Nanobody variants against a Streptomyces DUF7683 domain-containing protein

Target, the DUF7683 domain-containing protein: MRFLISRYANGADTPDSVADVFALSVDDASELLGIPPARITDVYPLKGAQADAFRRLTGIGLDLDRYEYFLEAEAD

Starting nanobody, numbered sequentially along the chain: ELQLVESGGGLVQAGGSLTVSCAASGFTLSDYTMGWSRQAPGKERELVAAIYTDGSTNYADTVKGRFTISRDNAKNTLYLQMNSLKPEDTAMYYCAASTLFQSELIVDWYNYWGQGTQVTVSG

A model of the two together, with the target as the first chain:
């Protein structure tokens, strides 16, 4: 299982960037989303506490003033 | 612990050339997206060159054809060869690494940064 992060400029219908978060484990994602590992199957917005946790886990700051971010689980 | 240390900056005449280097420790540099950014006084930081894990490269239009990013995996060192330098290339140059895999020139995806090396181009 791998995770993709996408960002959308506010009001955009398509992402301006999609990145593979290869260092994020399923356990990291479970902590980040507050969802058991077996339930991580979909696309999840990263806001508020999730954005803070993403920065702590990855070192990547999310600019929620300019962008919306989504985390997606992908099968290998 | 991941560390990036730049070197090789200095004063150079317009039209001249300079190579800056970035020594990486605590990780294998070829496993990450690596980049060079620069910041001039009063300007925003901009990513000028990137080299991806597969060895492909991307450049900002303002430096394309003049700058070359490369890596030496045996020395775990990143390079930026800068040719045909202009006064507007004057900036602090930063080595950066991203734990994300992506093919764009997006500075916000880089999460490890060096302290920078100053490049000053006089006319």
């Amino acid at each position: 299982m791998r995770f993709l992060i996408s960002r959308y400029a506010n009001g955009a219908d398509t992402p301006d960037s999609v990145a593979d978060v290869f260092a994020l484990s399923v356990d990291d994602a479970s902590e980040l989303l507050g969802i058991p590992p077996a339930r991580i199957t979909d696309v999840y917005p990263l806001k508020g506490a999730q954005a803070d946790a993403f920065r702590r886990l990855t070192g990547i700051g999310l600019d929620l003033d300019r962008y919306e971010y989504f985390l997606e689980a992908e099968a290998d | 612990e991941l560390q990036l240390v730049e070197s090789g900056g200095g004063l150079v005449q317009a039209g001249g050339s300079l190579t800056v280097s970035c020594a990486a420790s605590g990780f294998t540099l070829s496993d990450y997206t690596m980049g060079w950014s620069r910041q001039a006084p009063g300007k925003e930081r901009e990513l000028v060159a990137a080299i991806y894990t597969d060895g492909s490269t991307n450049y900002a239009d303002t430096v394309k054809g003049r700058f070359t990013i490369s890596r030496d995996n045996a020395k775990n060192t990143l390079y930026l060869q800068m040719n045909s330098l202009k006064p507007e290339d004057t900036a602090m140059y930063y080595c950066a690494a991203s734990t994300l895999f992506q093919s764009e020139l997006i500075v916000d995806w880089y999460n490890y940064w060096g302290q920078g090396t100053q490049v000053t181009v006089s006319g």

All structures and outcomes were predicted by computer, not measured in an assay.

1. Binder Trp109, in the CDR3 loop, was mutated to Leu. The tryptophan lay against target Ile5, Arg7, Ser17, Ile60 and Tyr69 and hydrogen-bonded to Ser17. The design was predicted to bind far more weakly than the starting nanobody, which remained the incumbent, or best design so far. The variant could not be placed reliably on the target. Leucine lacks both the broad ring and its hydrogen-bond donor, and probably left the site underfilled.

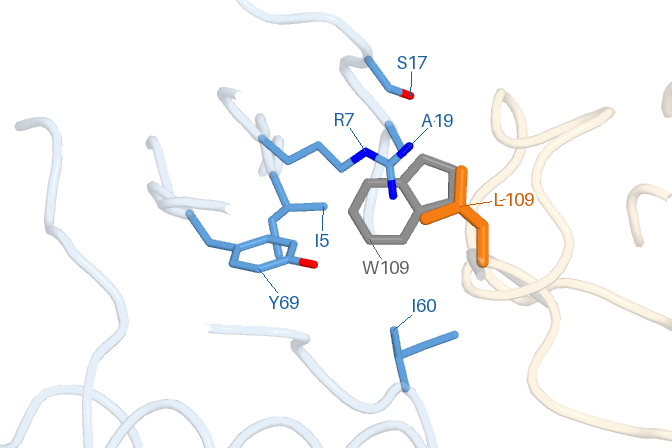
Trp109 to Leu, overlaid on the starting pose, with the old side chain in gray, the new one in orange, and target Ile5, Arg7, Ser17, Ala19, Ile60 and Tyr69 in blue. These views use one predicted model apiece and draw its polar contacts as dashes; the description keeps to bonds found in a majority of the models.

2. The mutation was Phe101 to Arg in CDR3, where the phenylalanine touched target Asp20 and Phe22 and shared a backbone-to-backbone hydrogen bond with Asp20. Expected to be a stronger binder, this design became the incumbent. Arginine kept the backbone bond and the Phe22 contact. Its positive charge may have suited the acidic Asp20, although no salt bridge was modelled.

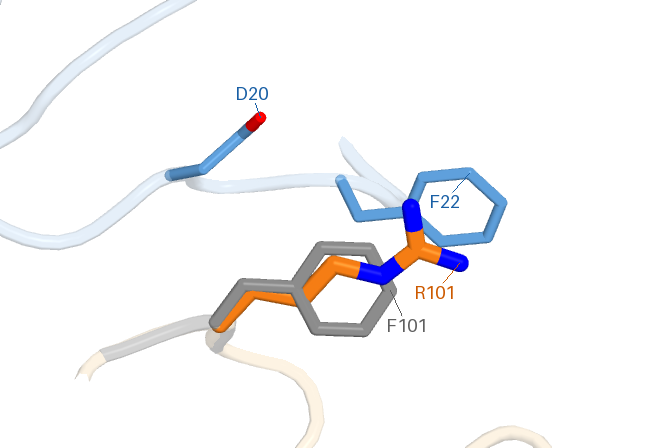
Phe101 to Arg, with target Asp20 and Phe22.

3. CDR3 Asp108, which formed a salt bridge with target Arg7 and lay near the like charge of target Asp63, was mutated to Trp. Predicted binding was far weaker, and the incumbent stood. No dependable binding pose emerged. Losing the salt bridge and adding bulk probably outweighed any relief of charge repulsion.

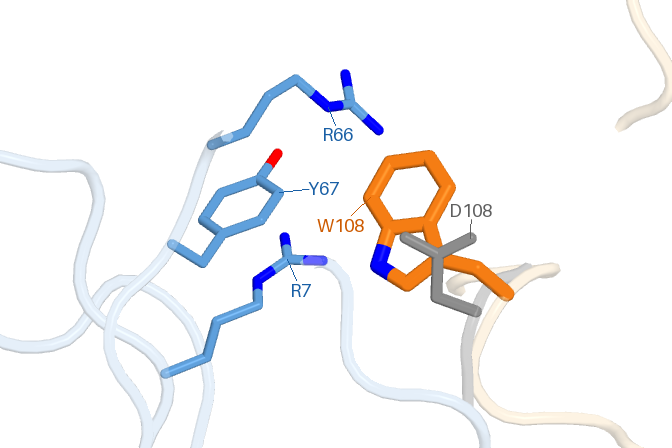
Asp108 to Trp, with target Arg7, Arg66 and Tyr67.

4. The mutation Asp31 to Ser altered a CDR1 residue that had no consistent target contact. The design was predicted to bind about as tightly as the incumbent and was not adopted. Serine only grazed target Phe22, suggesting a position at the margin of the interface.

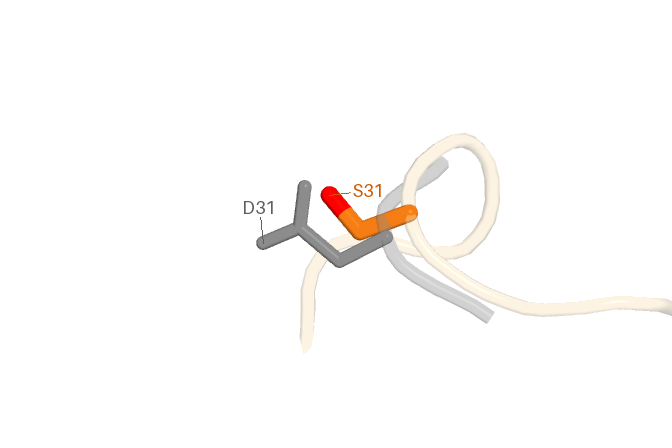
Asp31 to Ser, with no target residue near enough to be drawn.

5. Three CDR3 mutations were combined: Arg101 to Lys, Glu104 to Arg and Trp109 to Tyr. On the target, Arg101 had engaged the Asp20 backbone and Phe22, Glu104 had hydrogen-bonded to Ser17, and Trp109 had covered the patch around Ile5, Arg7 and Ile60. The design was expected to be a much weaker binder and was discarded. Its placement was uncertain. The smaller ring at 109 or the charge reversal at 104 could have contributed, but their effects could not be separated.

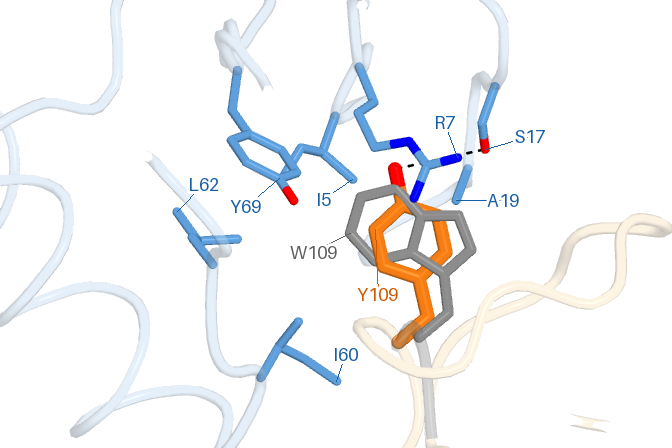
Trp109 to Tyr, with target residues including Ile5, Arg7, Ser17, Ile60 and Tyr69.

6. CDR3 Tyr110, which made no sustained contact with the target, was mutated to Ile. The design was predicted to bind more weakly, so tyrosine stayed. Isoleucine brushed target Ile60. Binder Thr53, Thr99 and Asp108 gained contacts with target Phe22, Thr58 and Arg7, respectively, while binder Gln102 and Ile106 lost theirs with Ala19 and Arg7. These scattered shifts suggested that the tyrosine helped shape the loop.

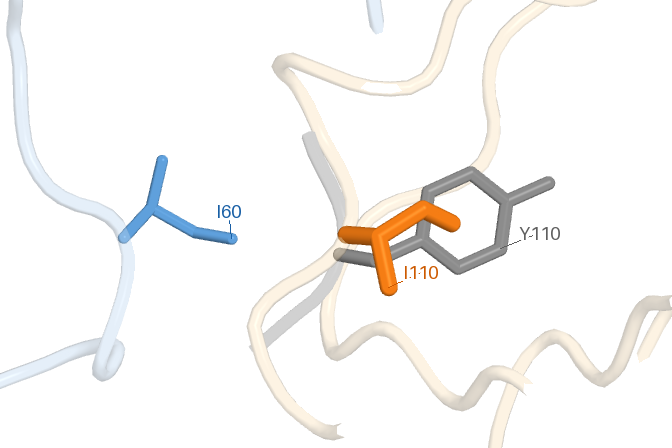
Tyr110 to Ile, with target Ile60.

7. In CDR3, Asn111 was mutated to Asp. The asparagine hydrogen-bonded to the backbone of target Thr58 and rested against Gly59 and Ile60. A weaker binder was predicted, and the incumbent was retained. Aspartate preserved the packing but lost the hydrogen bond, probably because it cannot donate one to a backbone carbonyl. A new bond from binder Thr99 to the Thr58 backbone apparently did not compensate.

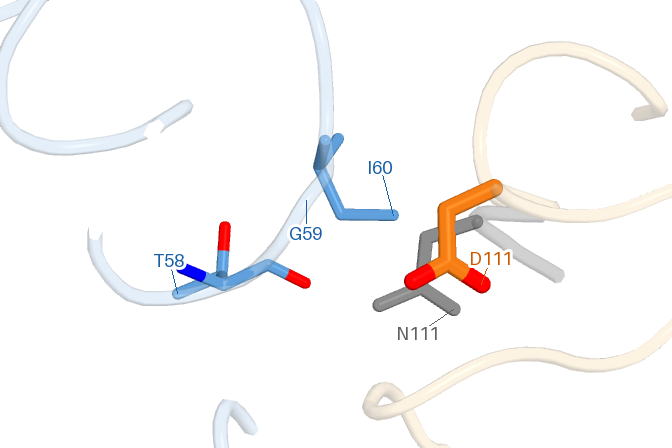
Asn111 to Asp, with target Thr58, Gly59 and Ile60.

8. This design combined Arg101 to Tyr, Glu104 to Asn and Trp109 to Val. The replaced CDR3 residues had contacted target Asp20 and Phe22, Ser17, and the patch around Ile60, respectively. It was predicted to bind far more weakly and was dropped. No trustworthy complex was obtained. The result fitted a need for tryptophan at 109, as in design 1, although the other two mutations may also have mattered.

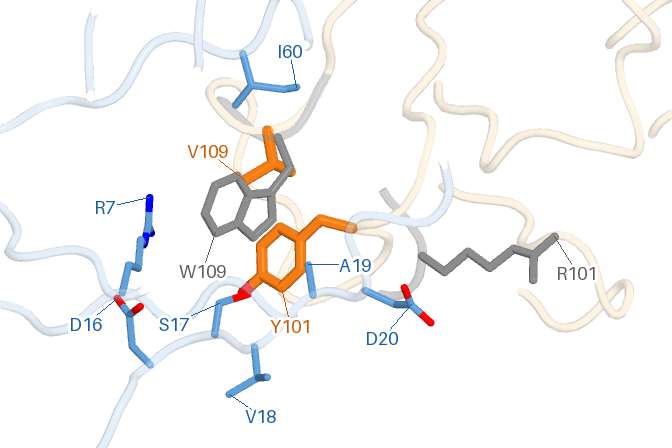
Trp109 to Val and Arg101 to Tyr, overlaid on the incumbent's pose, with target Arg7, Asp16 through Asp20, and Ile60.

9. CDR3 Ile106, which leaned against target Arg7, was mutated to Glu. The design was expected to be a weaker binder and was not kept. Glutamate nevertheless retained the contact and added a salt bridge to Arg7, while binder Thr53 reached target Phe22 and binder Thr99 bonded to the Thr58 backbone. These gains did not explain the outcome, though the cost of stripping water from a charged group may have offset them.

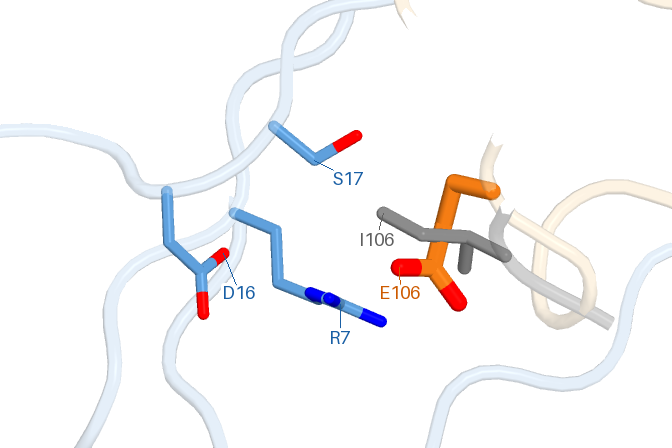
Ile106 to Glu, with target Arg7, Asp16 and Ser17.

10. The same Ile106, still against target Arg7 in the incumbent, was mutated to Pro. Binding was predicted to be far weaker, and isoleucine was retained. The binder's position on the target was left unresolved. Proline restricts the backbone and removes its amide hydrogen, which may have distorted CDR3.

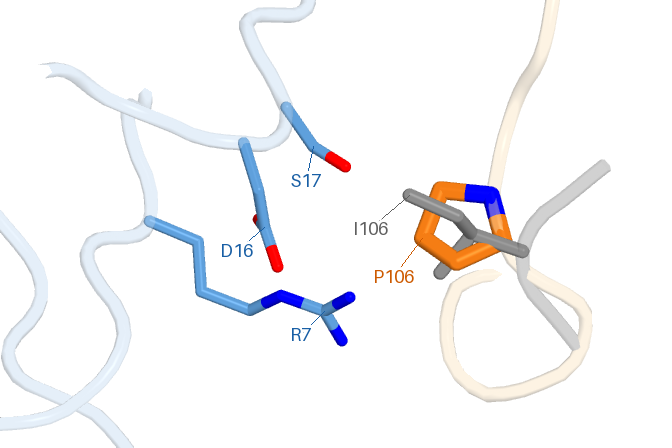
Ile106 to Pro, with target Arg7, Asp16 and Ser17.

11. Binder Asp108, paired with target Arg7 and close to target Asp63, was mutated to Tyr. The design was expected to be a far weaker binder, leaving the incumbent in place. It yielded no reliable pose. Together with design 3, this suggested that the position called for a small acidic side chain rather than a neutral aromatic one.

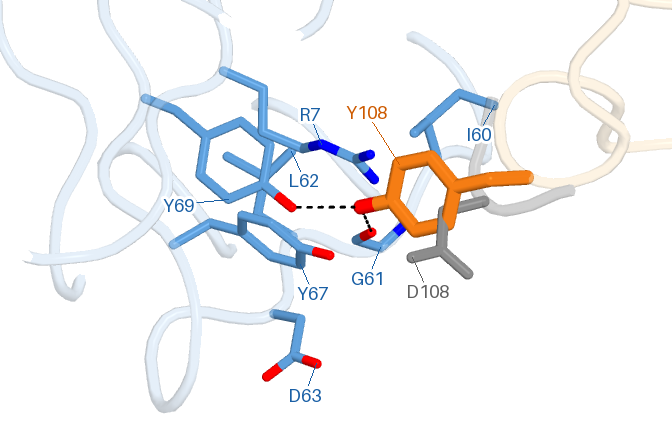
Asp108 to Tyr, with target residues including Arg7, Asp63, Tyr67 and Tyr69.

12. CDR3 Gln102, in contact with target Ala19, was mutated to Tyr. The design was predicted to bind more tightly and became the incumbent. Tyrosine touched the same alanine and found no new partner, so the contacts offered no clear explanation.

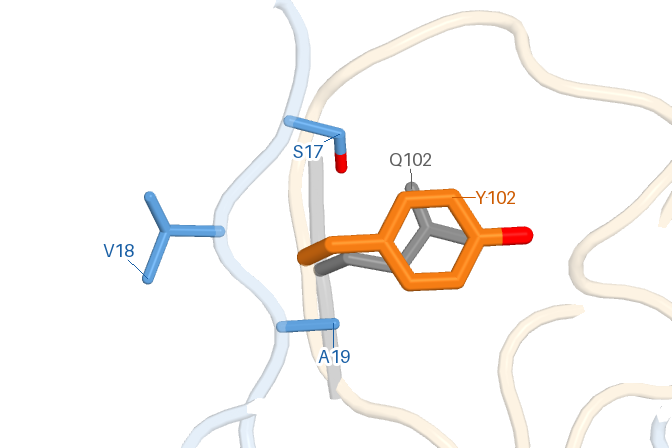
Gln102 to Tyr, with target Ser17, Val18 and Ala19.

13. Asp31 to Thr in CDR1 was combined with Thr99 to Asn and Tyr102 to Ser in CDR3. In the incumbent, Asp31 grazed target Phe22, Thr99 lightly touched target Asp20, Phe22, Thr58 and Ile60, and Tyr102 rested on target Ala19. The design was expected to be a stronger binder, and all three mutations were carried forward. Thr31 remained marginal, while Asn99 met target Ala23 and hydrogen-bonded to the Thr58 backbone. Ser102 kept the Ala19 contact and added hydrogen bonds to target Ser17 and the Val18 backbone. Elsewhere in the binder, Thr53 gained contact with Phe22, Ile106 eased away from Arg7 and Ser17, and Asp108 no longer lay near Asp63. The new hydrogen bonds were a plausible cause, but this design isolated no single mutation.

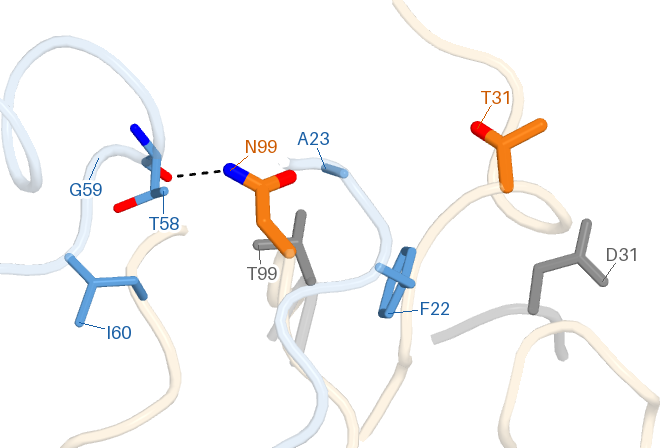
Thr99 to Asn and Asp31 to Thr, with target Phe22, Ala23, Thr58, Gly59 and Ile60.

14. Binder Asn99, which touched target Ala23 and bonded to the Thr58 backbone, was mutated to Asp. Predicted to bind more weakly, the design was set aside. Aspartate lost both interactions and lay against target Phe22 instead. Binder Thr53 lost Phe22 and binder Ser102 lost its Val18 bond, although Ile106 regained its packing and framework Glu44 formed a salt bridge with target Arg66. As at position 111, the Thr58 backbone seemed to favor a hydrogen-bond donor.

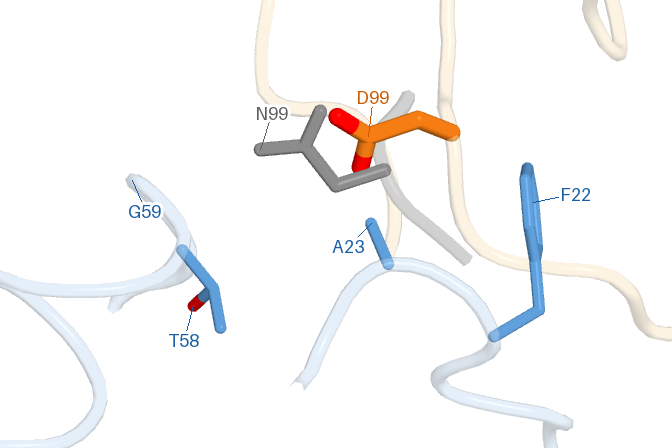
Asn99 to Asp, with target Phe22, Ala23, Thr58 and Gly59.

15. Ile106 to Pro was applied to the current incumbent, in which the isoleucine only skimmed target Arg7 and Ser17. A much weaker binder was predicted, and the mutation was rejected. Proline sat more closely against both residues, but binder Thr53 and Asn99 lost contact with target Phe22 and Ala23, and binder Ser102 lost its bond to Ser17. A constrained backbone probably disturbed the wider interface despite the added local contact.

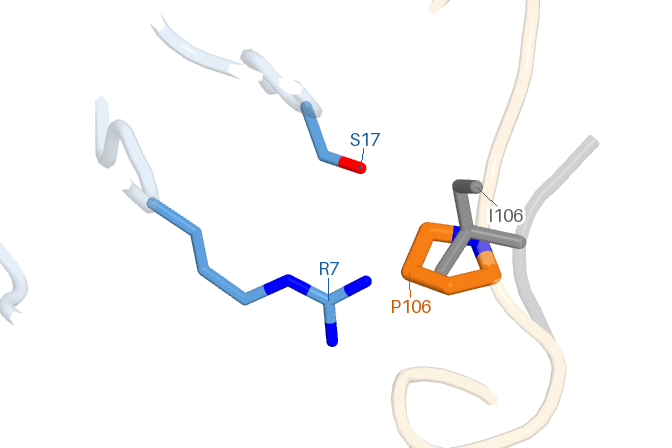
Ile106 to Pro, with target Arg7 and Ser17.

16. Binder Ser102 was mutated to Gln. The serine touched target Ala19 and hydrogen-bonded to Ser17 and the Val18 backbone. The design was predicted to bind far more weakly, so serine stayed. Glutamine kept only the Ala19 contact, and binder Thr53 and Asn99 parted from target Phe22 and Ala23. The short serine probably placed its hydroxyl against this target strand in a way the longer amide could not match.

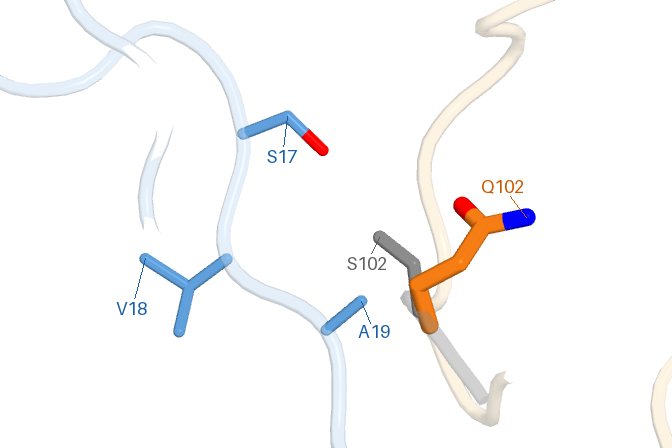
Ser102 to Gln, with target Ser17, Val18 and Ala19.

17. The mutation Asn99 to Thr replaced the binder residue that touched target Ala23 and bonded to the Thr58 backbone. This design was expected to be a stronger binder and became the incumbent. Threonine, the starting residue, kept the hydrogen bond without the Ala23 contact, so Asn99 was unlikely to have caused the gain in design 13. The contacts did not explain the improvement, although the branched side chain may have steadied the loop.

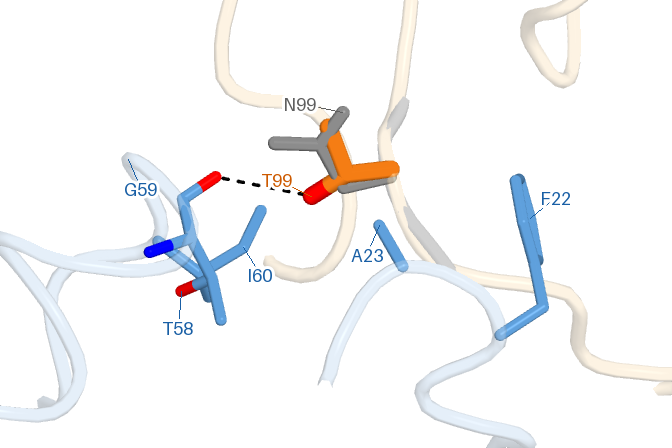
Asn99 to Thr, with target Phe22, Ala23, Thr58, Gly59 and Ile60.

Design 17 was the best overall, differing from the start by Asp31 to Thr, Phe101 to Arg and Gln102 to Ser. It was predicted to bind far more tightly than the starting nanobody, with moderate confidence in the modelled interface.

Final sequence: ELQLVESGGGLVQAGGSLTVSCAASGFTLSTYTMGWSRQAPGKERELVAAIYTDGSTNYADTVKGRFTISRDNAKNTLYLQMNSLKPEDTAMYYCAASTLRSSELIVDWYNYWGQGTQVTVSG

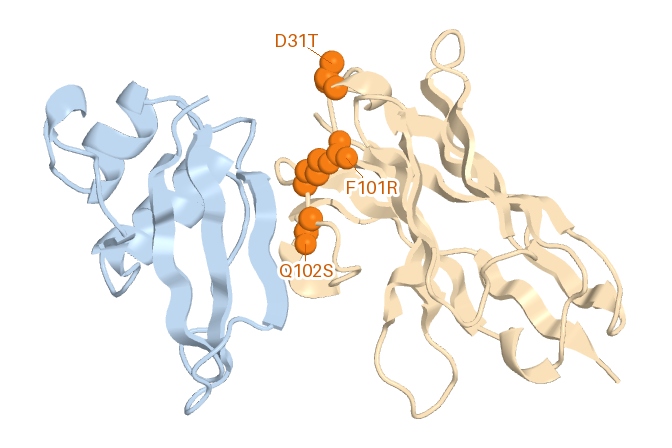
The final complex, with the target in pale blue, the binder in pale orange and the side chains that differ from the start as orange spheres.

The predictions favored a binder whose CDR3 followed the target strand from Ser17 to Val21 and also reached Arg7 and Thr58 to Ile60. They favored tryptophan at 109 to cover the patch around target Ile5, Ile60 and Tyr69, and aspartate at 108 to pair with Arg7. Along the strand, the preferred residues were a small hydrogen-bonding serine at 102 and arginine rather than phenylalanine at 101, with its backbone bonded to target Asp20. Neutral donors, Thr99 and Asn111, suited the target's Thr58 backbone. Binder Leu100 lay on target Ala19, Val21 and Ile60, binder Glu104 bonded to Ser17 and Val18, and CDR2 Thr53 touched Phe22, but none of these three was varied alone.

The predictions disfavored shrinking Trp109, placing aromatic residues at 108, aspartate at 99 or 111, glutamine at 102, and proline or glutamate at 106. They also favored keeping Ile106 and Tyr110, which made little direct contact in the final design but may have maintained the shape of the loop.